The target is a bacterial NodB homology domain-containing protein, and the starting binder is a nanobody of 126 residues. Every structure and effect described here comes from computational prediction, not measurement.

Target sequence: MATVVVSVDCAAANQGQCYTPELVRVAEEFHVPMTWLITVSASDPMSNIMLYHREYLHRIPSWHEIGLRVHFQSNGNYITEERERAMLIQEGKDLLKQCHVKPTAFRAADYALQASDLRYLEDIGIMVDGTPAPGVVVEGKVDWSNAPVQPYHPAYDDLKAQGNARLLLVPLATHEGQAAYLDMEWDFLQTIMERYLQQSSVISIAAHDWANGVANWRRCVQFLRGRGCRFVTLSQLASEWGG

Starting nanobody: QVQLQESGGGLVQAGGSLRLSCAASGNISSIKGVGWYRQAPGKERELVASIIRGFMPQYADSVKGRFTISRDNAKNTVYLQMNSLKPEDTAVYYCAAIVTLGDSVWYGWDDYVDYWGQGTQVTVSS

Folding the sequences together gives this model.
Amino acid sequence: MATVVVSVDCAAANQGQCYTPELVRVAEEFHVPMTWLITVSASDPMSNIMLYHREYLHRIPSWHEIGLRVHFQSNGNYITEERERAMLIQEGKDLLKQCHVKPTAFRAADYALQASDLRYLEDIGIMVDGTPAPGVVVEGKVDWSNAPVQPYHPAYDDLKAQGNARLLLVPLATHEGQAAYLDMEWDFLQTIMERYLQQSSVISIAAHDWANGVANWRRCVQFLRGRGCRFVTLSQLASEWGG
Amino acid sequence: QVQLQESGGGLVQAGGSLRLSCAASGNISSIKGVGWYRQAPGKERELVASIIRGFMPQYADSVKGRFTISRDNAKNTVYLQMNSLKPEDTAVYYCAAIVTLGDSVWYGWDDYVDYWGQGTQVTVSS
């Protein structure tokens, strides 16, 4: 029996197909909340307040969570400069504020969180981050080898060590170097969930709003509820963690 | 290094079928995913279909139900079966491979592609 978080990486607002309505429909059928991590940056061509209202804010029920996702990339180049990263995070927060959203949950695209982000995320009110993917390596960006597999407060100088940061990191469930996504082949996703059910109190699964994981979302809810699991948002998990 | 070679393009009447092939050579064990992109004259390149290790195939909305991506691991070849072709499918089709798997690959951002093929022309006459 575990606590489950399902979060959606939202980056399809200005594309021809966004699966938000279909994913919401399943969530509402089973009365489970999701966390919707909207990719927002002034330098991102997908950053459009009118589209965020139309494709996300009007479609996502108010009892779900809306959080912030940032893609630390510009003109094909990964951004490592601390100040530049902080500016992108701030721009995303400000754009969501224009939508009357004050996010407390965050995810860095491509698993590419840096230790230098932690204090800034805390300073702007983020309580929880869903970025880590234990065992996943993205060359030139991040190495989550040997990272903790359950929620933890990191060290400010080492994202993979427990320490004193106020921010809670909630790792995605992983197996064989891949994080769990609703648009995976069902047998692989089921294997990840079965492994975590045996040894873990938290299972964090992601979805992509640009990729059809709707059938697996239904299967996932049925499978995990059948094993007594409870579904929460990232921020709800963080508020309950350690208490 | 990875090298990608497309084949199977050509001229076909509307309603017809073609099968594109993408044969991979070199350090093929490093490949995490393969996709087909297309670019019509005067348009931006767009992802048409993708197959990534462990994931279900994904398709652009404009080709769903008509195109099928598949992989033959023994031949290190990925196929795009294109049925019920329309004049708007006319484009240069590119095979693309990634060796580093991020969480945002294939949502329309070319920045994740590590290797590109040379392209093969598909022309659908009305």
């Amino acid at each position: 029996m575990a606590t489950v978080v399902v979060s959606v990486d939202c980056a399809a607002a200005n594309q021809g197909q966004c699966y938000t309505p279909e994913l919401v429909r399943v969530a509402e059928e089973f009365h489970v909340p999701m966390t919707w991590l909207i990719t927002v940056s002034a330098s991102d061509p997908m950053s459009n307040i009118m589209l965020y209202h139309r494709e996300y804010l009007h479609r996502i029920p108010s009892w779900h969570e809306i959080g912030l996702r940032v893609h630390f990339q510009s003109n094909g180049n990964y951004i490592t400069e601390e100040r530049e990263r902080a500016m992108l995070i701030q721009e995303g927060k400000d754009l969501l504020k224009q939508c009357h959203v004050k996010p407390t949950a965050f995810r860095a695209a491509d698993y590419a969180l840096q230790a230098s982000d932690l204090r800034y995320l805390e300073d702007i009110g983020i309580m929880v981050d869903g970025t880590p993917a234990p065992g996943v390596v993205v060359e030139g960006k991040v190495d989550w080898s040997n990272a903790p597999v359950q929620p933890y407060h990191p060290a400010y100088d080492d994202l993979k060590a427990q320490g004193n940061a106020r921010l809670l990191l909630v790792p995605l469930a992983t197996h064989e170097g891949q994080a769990a996504y609703l648009d995976m082949e069902w047998d692989f996703l089921q294997t990840i969930m079965e492994r975590y059910l045996q040894q873990s109190s938290v299972i964090s699964i992601a979805a992509h709003d640009w990729a059809n994981g709707v059938a697996n979302w239904r299967r996932c809810v049925q499978f995990l509820r059948g094993r007594g699991c409870r579904f929460v948002t990232l921020s709800q998990l963080a508020s309950e963690w350690g208490g | 290094q990875v090298q990608l070679q497309e084949s199977g393009g050509g001229l076909v009447q509307a309603g017809g079928s073609l099968r594109l092939s993408c044969a991979a050579s070199g350090n093929i064990s490093s490949i995490k995913g393969v996709g087909w992109y297309r670019q019509a004259p005067g348009k931006e390149r767009e992802l048409v279909a993708s197959i990534i290790r462990g994931f279900m195939p994904q398709y652009a909305d404009s080709v769903k139900g008509r195109f099928t991506i598949s992989r033959d691991n023994a031949k290190n070849t990925v196929y795009l079966q294109m049925n019920s072709l329309k004049p708007e499918d006319t484009a240069v089709y590119y095979c693309a491979a990634i060796v580093t798997l991020g969480d945002s690959v294939w949502y329309g951002w070319d920045d994740y592609v590590d290797y590109w093929g040379q392209g093969t022309q598909v022309t659908v006459s009305s």

Residues are numbered sequentially along each chain, without an antibody numbering scheme. The nanobody sits on the target mainly through two loops. In CDR2, G54 and M56 make backbone hydrogen bonds with the target's E185 and D183, while F55 packs between these two binder residues onto the target. In CDR3, D103 forms a salt bridge with the target's R69, and Y107 lies against its A11, M46 and W210. Framework residues D61 and K64 reach the target's Q17 and Y19.

Is the G54P mutant predicted to bind better or worse than the starting design? In CDR2, G54 holds the target's E185 backbone to backbone.

Result: Neither; predicted binding is about the same. Proline keeps that bond and packs against the target's Q178, M184 and F188, but the neighbouring R53 loses its backbone hydrogen bond to Q178. The gain and loss may cancel, and the starting design stays.

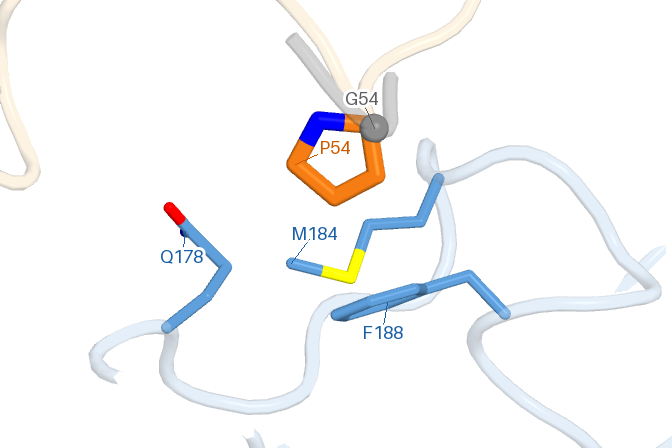
G54P beside the target's Q178, M184 and F188, with the old side chain gray, the new one orange and target residues blue. Dashes in these pictures mark polar contacts in a single prediction; some don't hold up in repeat predictions, and the text doesn't count them.

Does D103T weaken or strengthen modelled binding? Besides pairing with the target's R69, this CDR3 aspartate hydrogen-bonds with D110 and H208 and packs on Y111, although it lies near the like charges of D9 and D110.

Result: It weakens predicted binding greatly, and no reliable pose emerges. Threonine is neutral and branches close to the backbone, so it cannot replace the salt bridge. That loss probably outweighs any relief from the nearby acids.

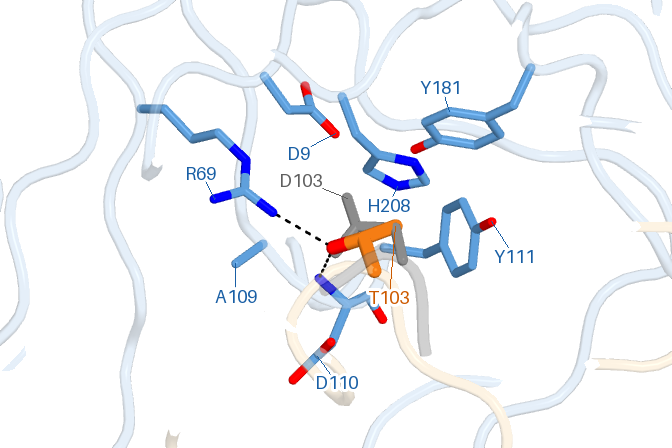
D103T with the target's D9, R69, D110, Y111 and H208.

What's the verdict on S104Y? This CDR3 serine hydrogen-bonds to the target's R69 and, through its backbone, to D110.

Result: Neutral, with predicted binding essentially unchanged. Tyrosine trades those bonds for packing and a backbone hydrogen bond with the target's W210, while the binder's D103 loses contact with Y111 and its backbone bond to H208. This looks like an even exchange, and serine stays.

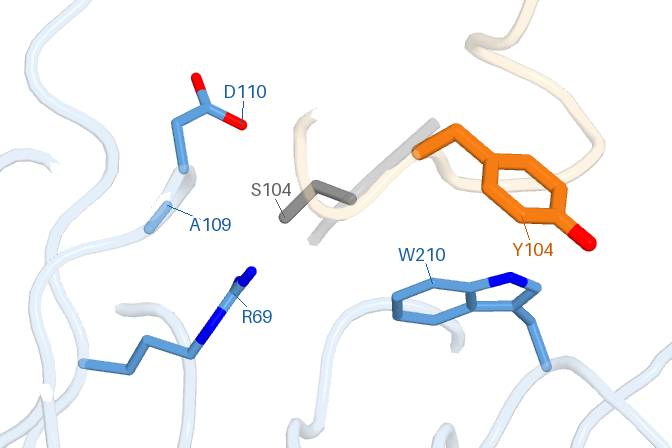
S104Y with the target's R69, D110 and W210.

How do M56R, G102I and Y107V together affect computed binding? M56 in CDR2 bonds to the target's D183 backbone and packs on D183 and E185. In CDR3, G102 only grazes the target's D110, Y111 and V138, while Y107 packs on A11, M46 and W210 and hydrogen-bonds to H71.

Result: Predicted binding is severely impaired, with no dependable pose. Valine lacks tyrosine's reach, isoleucine may restrict the loop, and arginine may fit poorly despite the acids nearby. No single substitution can be blamed.

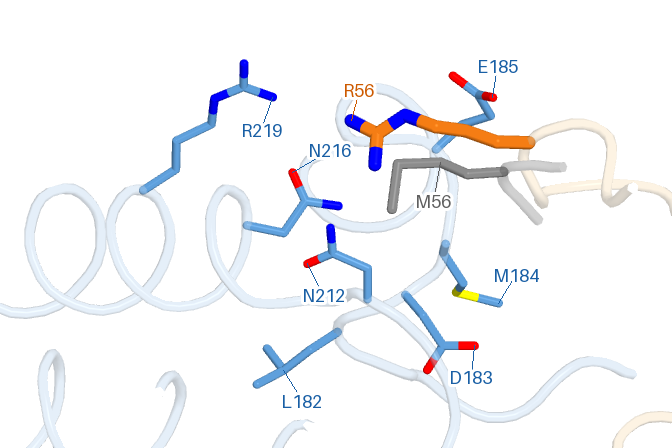
M56R with the target's D183, M184 and E185.

Is the V105P mutant expected to gain or lose affinity? V105, in CDR3, has no consistent contact with the target.

Result: It gains predicted affinity and becomes the best design so far. Proline packs on the target's W210, and the binder's Y107 picks up Q15, although S104 loses its bond to R69. Proline rings stack well on aromatic faces and stiffen loops, and either effect could explain the gain.

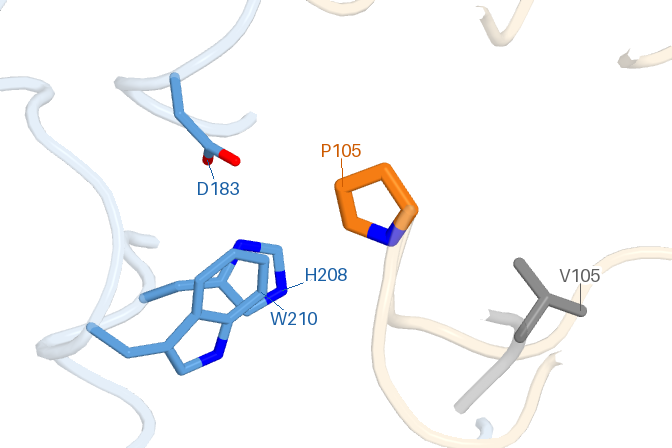
V105P near the target's D183, H208 and W210, with the old binder laid onto the new pose.

Is a mutant with M56I, G102P and P105A predicted to bind better or worse than the best design so far? M56 lies along the target's D183 and E185, G102 brushes D110 and Y111, and P105 rests on W210.

Result: Much worse; predicted binding drops sharply. Isoleucine keeps the backbone bond to D183 and shifts its packing from E185 to M184. Proline at 102 makes no lasting contact, alanine hardly reaches W210, and the binder's D103 loses a backbone bond to the target's D110. A distorted CDR3 is plausible, but the three effects cannot be separated.

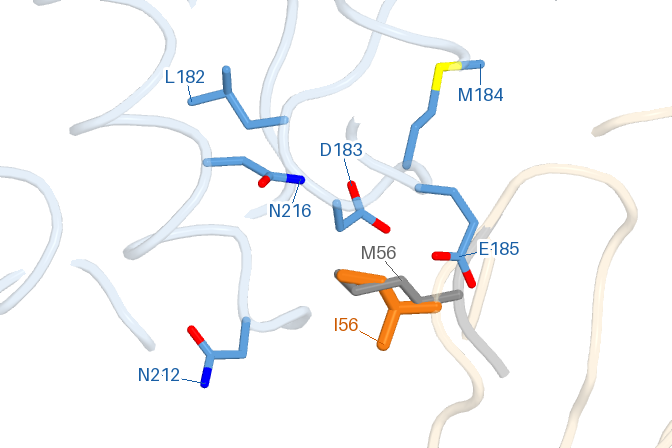
M56I with the target's D183, M184 and E185.

Is modelled binding weakened or strengthened by G108K? This CDR3 glycine makes no regular contact with the target.

Result: Weakened, in the prediction. Lysine only skims the target's S43, D44 and P45, without forming a salt bridge, and the bonds around the binder's D103 rearrange. Glycine may permit a loop shape that lysine disfavours, so it stays.

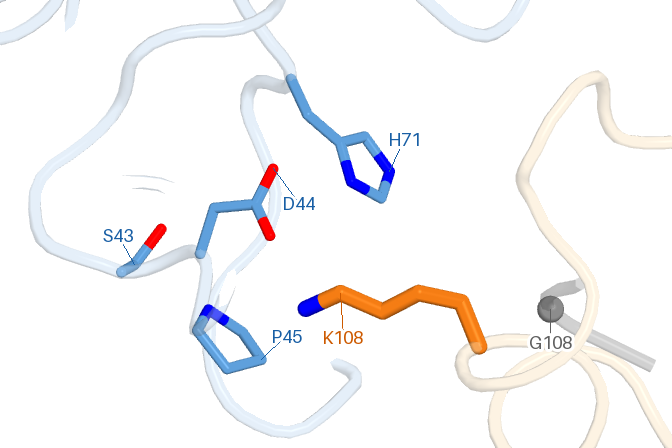
G108K near the target's S43, D44 and P45.

What's the verdict on Q58F? In the best design so far, this CDR2 glutamine lightly touches the target's D183 and W210.

Result: Strongly unfavourable, with much weaker predicted binding. The phenyl ring merely grazes the target's Q17, and the binder's W106 loses its packing on W210. A bulky nonpolar group may suit this partly polar spot poorly, though the contacts do not fully explain so large a drop.

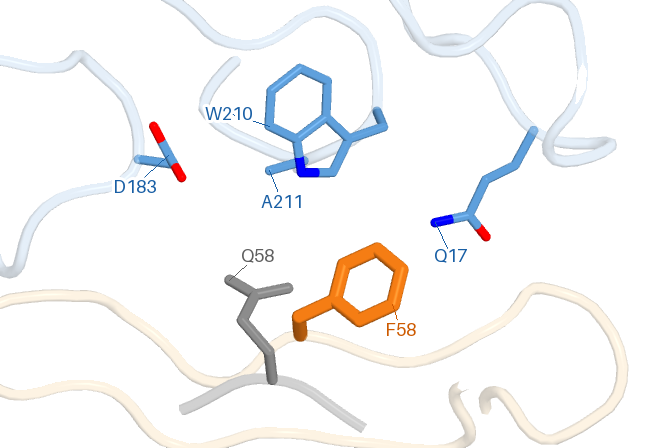
Q58F with the target's Q17, D183, W210 and A211.

What is the computed binding outcome of G54N? The CDR2 glycine still offers just its backbone bond to the target's E185.

Result: Improved predicted binding, so N54 joins P105 in the best design so far. Asparagine keeps the backbone bond, packs on the target's Q178 and F188, and hydrogen-bonds to Q178. The binder's L101 also comes to rest on Q178. Proline packed here earlier without a gain, which suggests that the polar amide makes the difference.

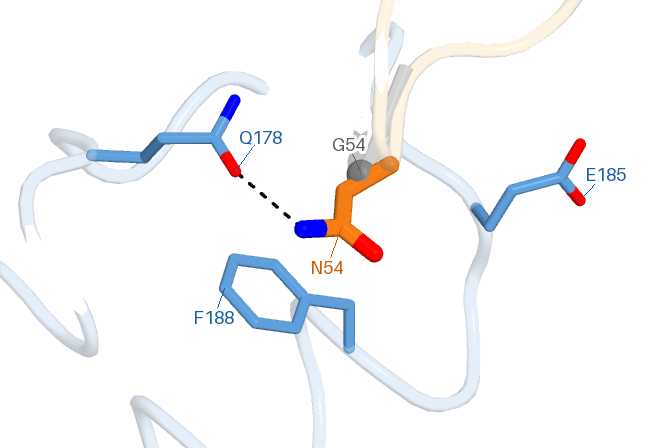
G54N with the target's Q178, E185 and F188.

Is modelled affinity gained or lost with G102H? This CDR3 glycine is only just in touch with the target's D110.

Result: Neither; predicted affinity holds about level. Histidine packs on D110 and hydrogen-bonds to it, but the binder's Y112 loses those same interactions. One partner seems simply to replace another, and the mutant is set aside.

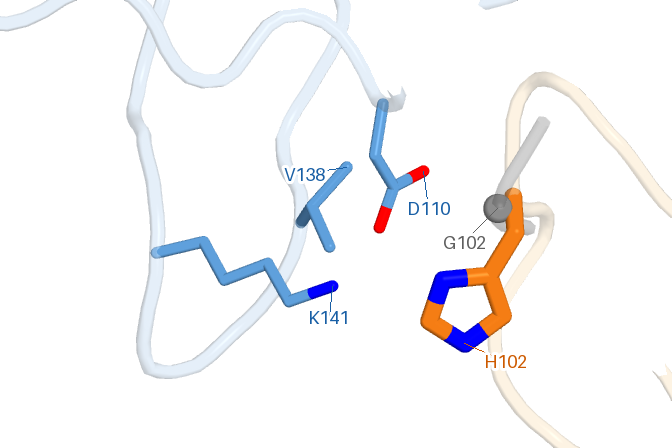
G102H with the target's D110, V138 and K141.

Is a mutant with N54M, Y59G and Y107H predicted to bind better or worse than the best design so far? In CDR2, N54 engages the target's Q178, E185 and F188, while Y59 has no stable contact. In CDR3, Y107 now packs on the target's Q15.

Result: Worse; predicted binding drops. Methionine keeps the packing and the backbone bond but cannot hydrogen-bond to Q178, and the binder's R53 and L101 lose their contacts with that glutamine too. G59 gains a backbone bond to the target's Q17, and H107 packs on M46 instead of Q15. The looser hold on Q178 may be responsible, though the other substitutions could contribute.

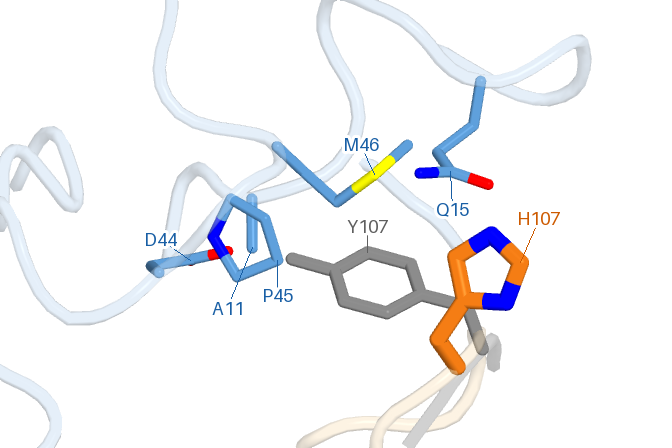
Y107H with the target's A11, Q15 and M46.

Is D111E expected to weaken or strengthen binding? This CDR3 aspartate sits at the edge of contact with the target's Q73 and G76.

Result: Neither; predicted binding is steady. The longer glutamate hydrogen-bonds to Q73, but such a peripheral bond may be worth little more than the water it displaces. Aspartate is retained.

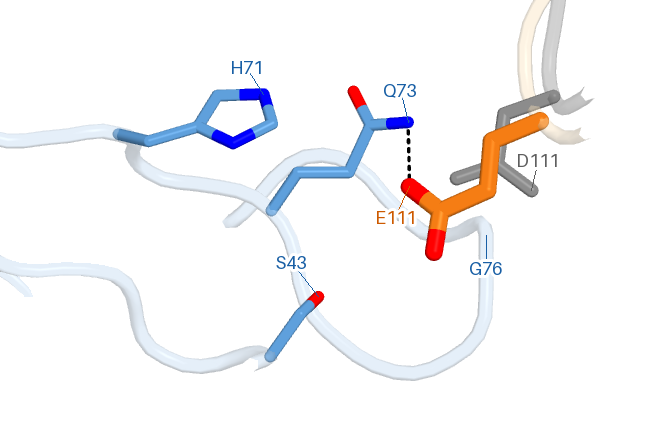
D111E with the target's H71, Q73 and G76.

What's the verdict on combining I28V, G102H and S104A? I28 in CDR1 makes no steady contact, while G102 and S104 in CDR3 graze the target's D110 and W210, respectively.

Result: Favourable; predicted binding improves, and all three are carried forward. H102 again takes over the target's D110 from the binder's Y112, and framework D61 gains a hydrogen bond to the target's Q17. V28 still makes no steady contact, and A104 only brushes W210. Since G102H alone was neutral, the gain seems to need at least one of the other substitutions, but the contacts do not show why.

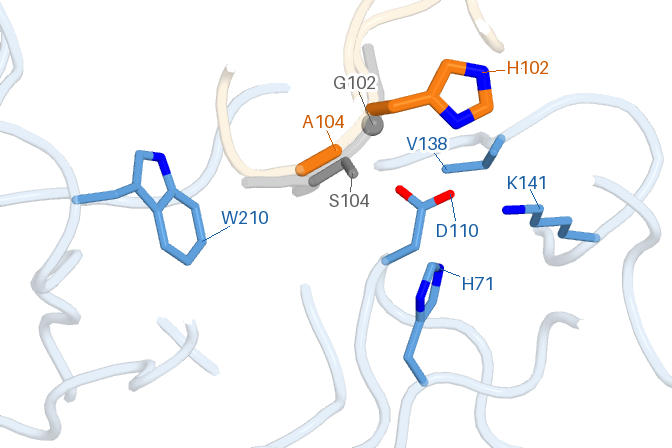
G102H and S104A with the target's D110, V138, K141 and W210.

How does F55P affect computed binding? This CDR2 phenylalanine packs on the target's Y181, D183 and M184.

Result: Predicted binding is badly impaired, and no trustworthy pose is found. Proline removes the aromatic ring and constrains the backbone between two residues that hydrogen-bond to the target. Either change could unseat the loop.

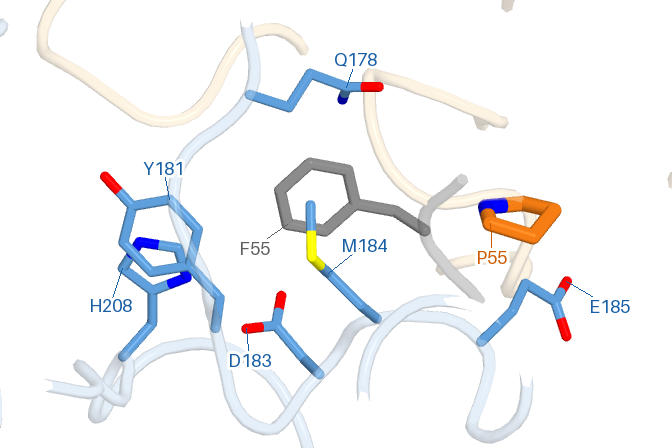
F55P near the target's Y181, D183 and M184, with the mutant laid onto the earlier design's pose.

The best design overall carries I28V, G54N, G102H, S104A and V105P. It is predicted to bind far better than the starting nanobody, with a confidently modelled interface.

Final sequence: QVQLQESGGGLVQAGGSLRLSCAASGNVSSIKGVGWYRQAPGKERELVASIIRNFMPQYADSVKGRFTISRDNAKNTVYLQMNSLKPEDTAVYYCAAIVTLHDAPWYGWDDYVDYWGQGTQVTVSS

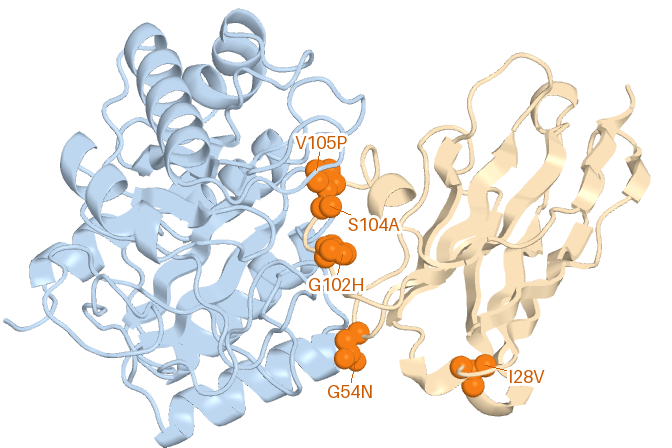
The whole final complex, with the target pale blue, the binder pale orange and the side chains that differ from the start as orange spheres.

For this target, the predictions favour a binder anchored through both CDR2 and CDR3. In CDR2, that means backbone bonds from positions 54 and 56 to the target's E185 and D183, a small amide at 54 for Q178, and an aromatic ring at 55 against Y181 and M184. In CDR3, it means aspartate at 103 for the target's R69 and proline at 105 against W210. Methionine at 56 and tyrosine at 107 are prudent to keep, though they were replaced only in combinations. Position 104 accepts several side chains, 102 accepts glycine or histidine, and 111 accepts either acid.

The predictions argue against threonine at 103, proline at 55, phenylalanine at 58 and lysine at 108. They also give little reward for a new contact that displaces an existing one.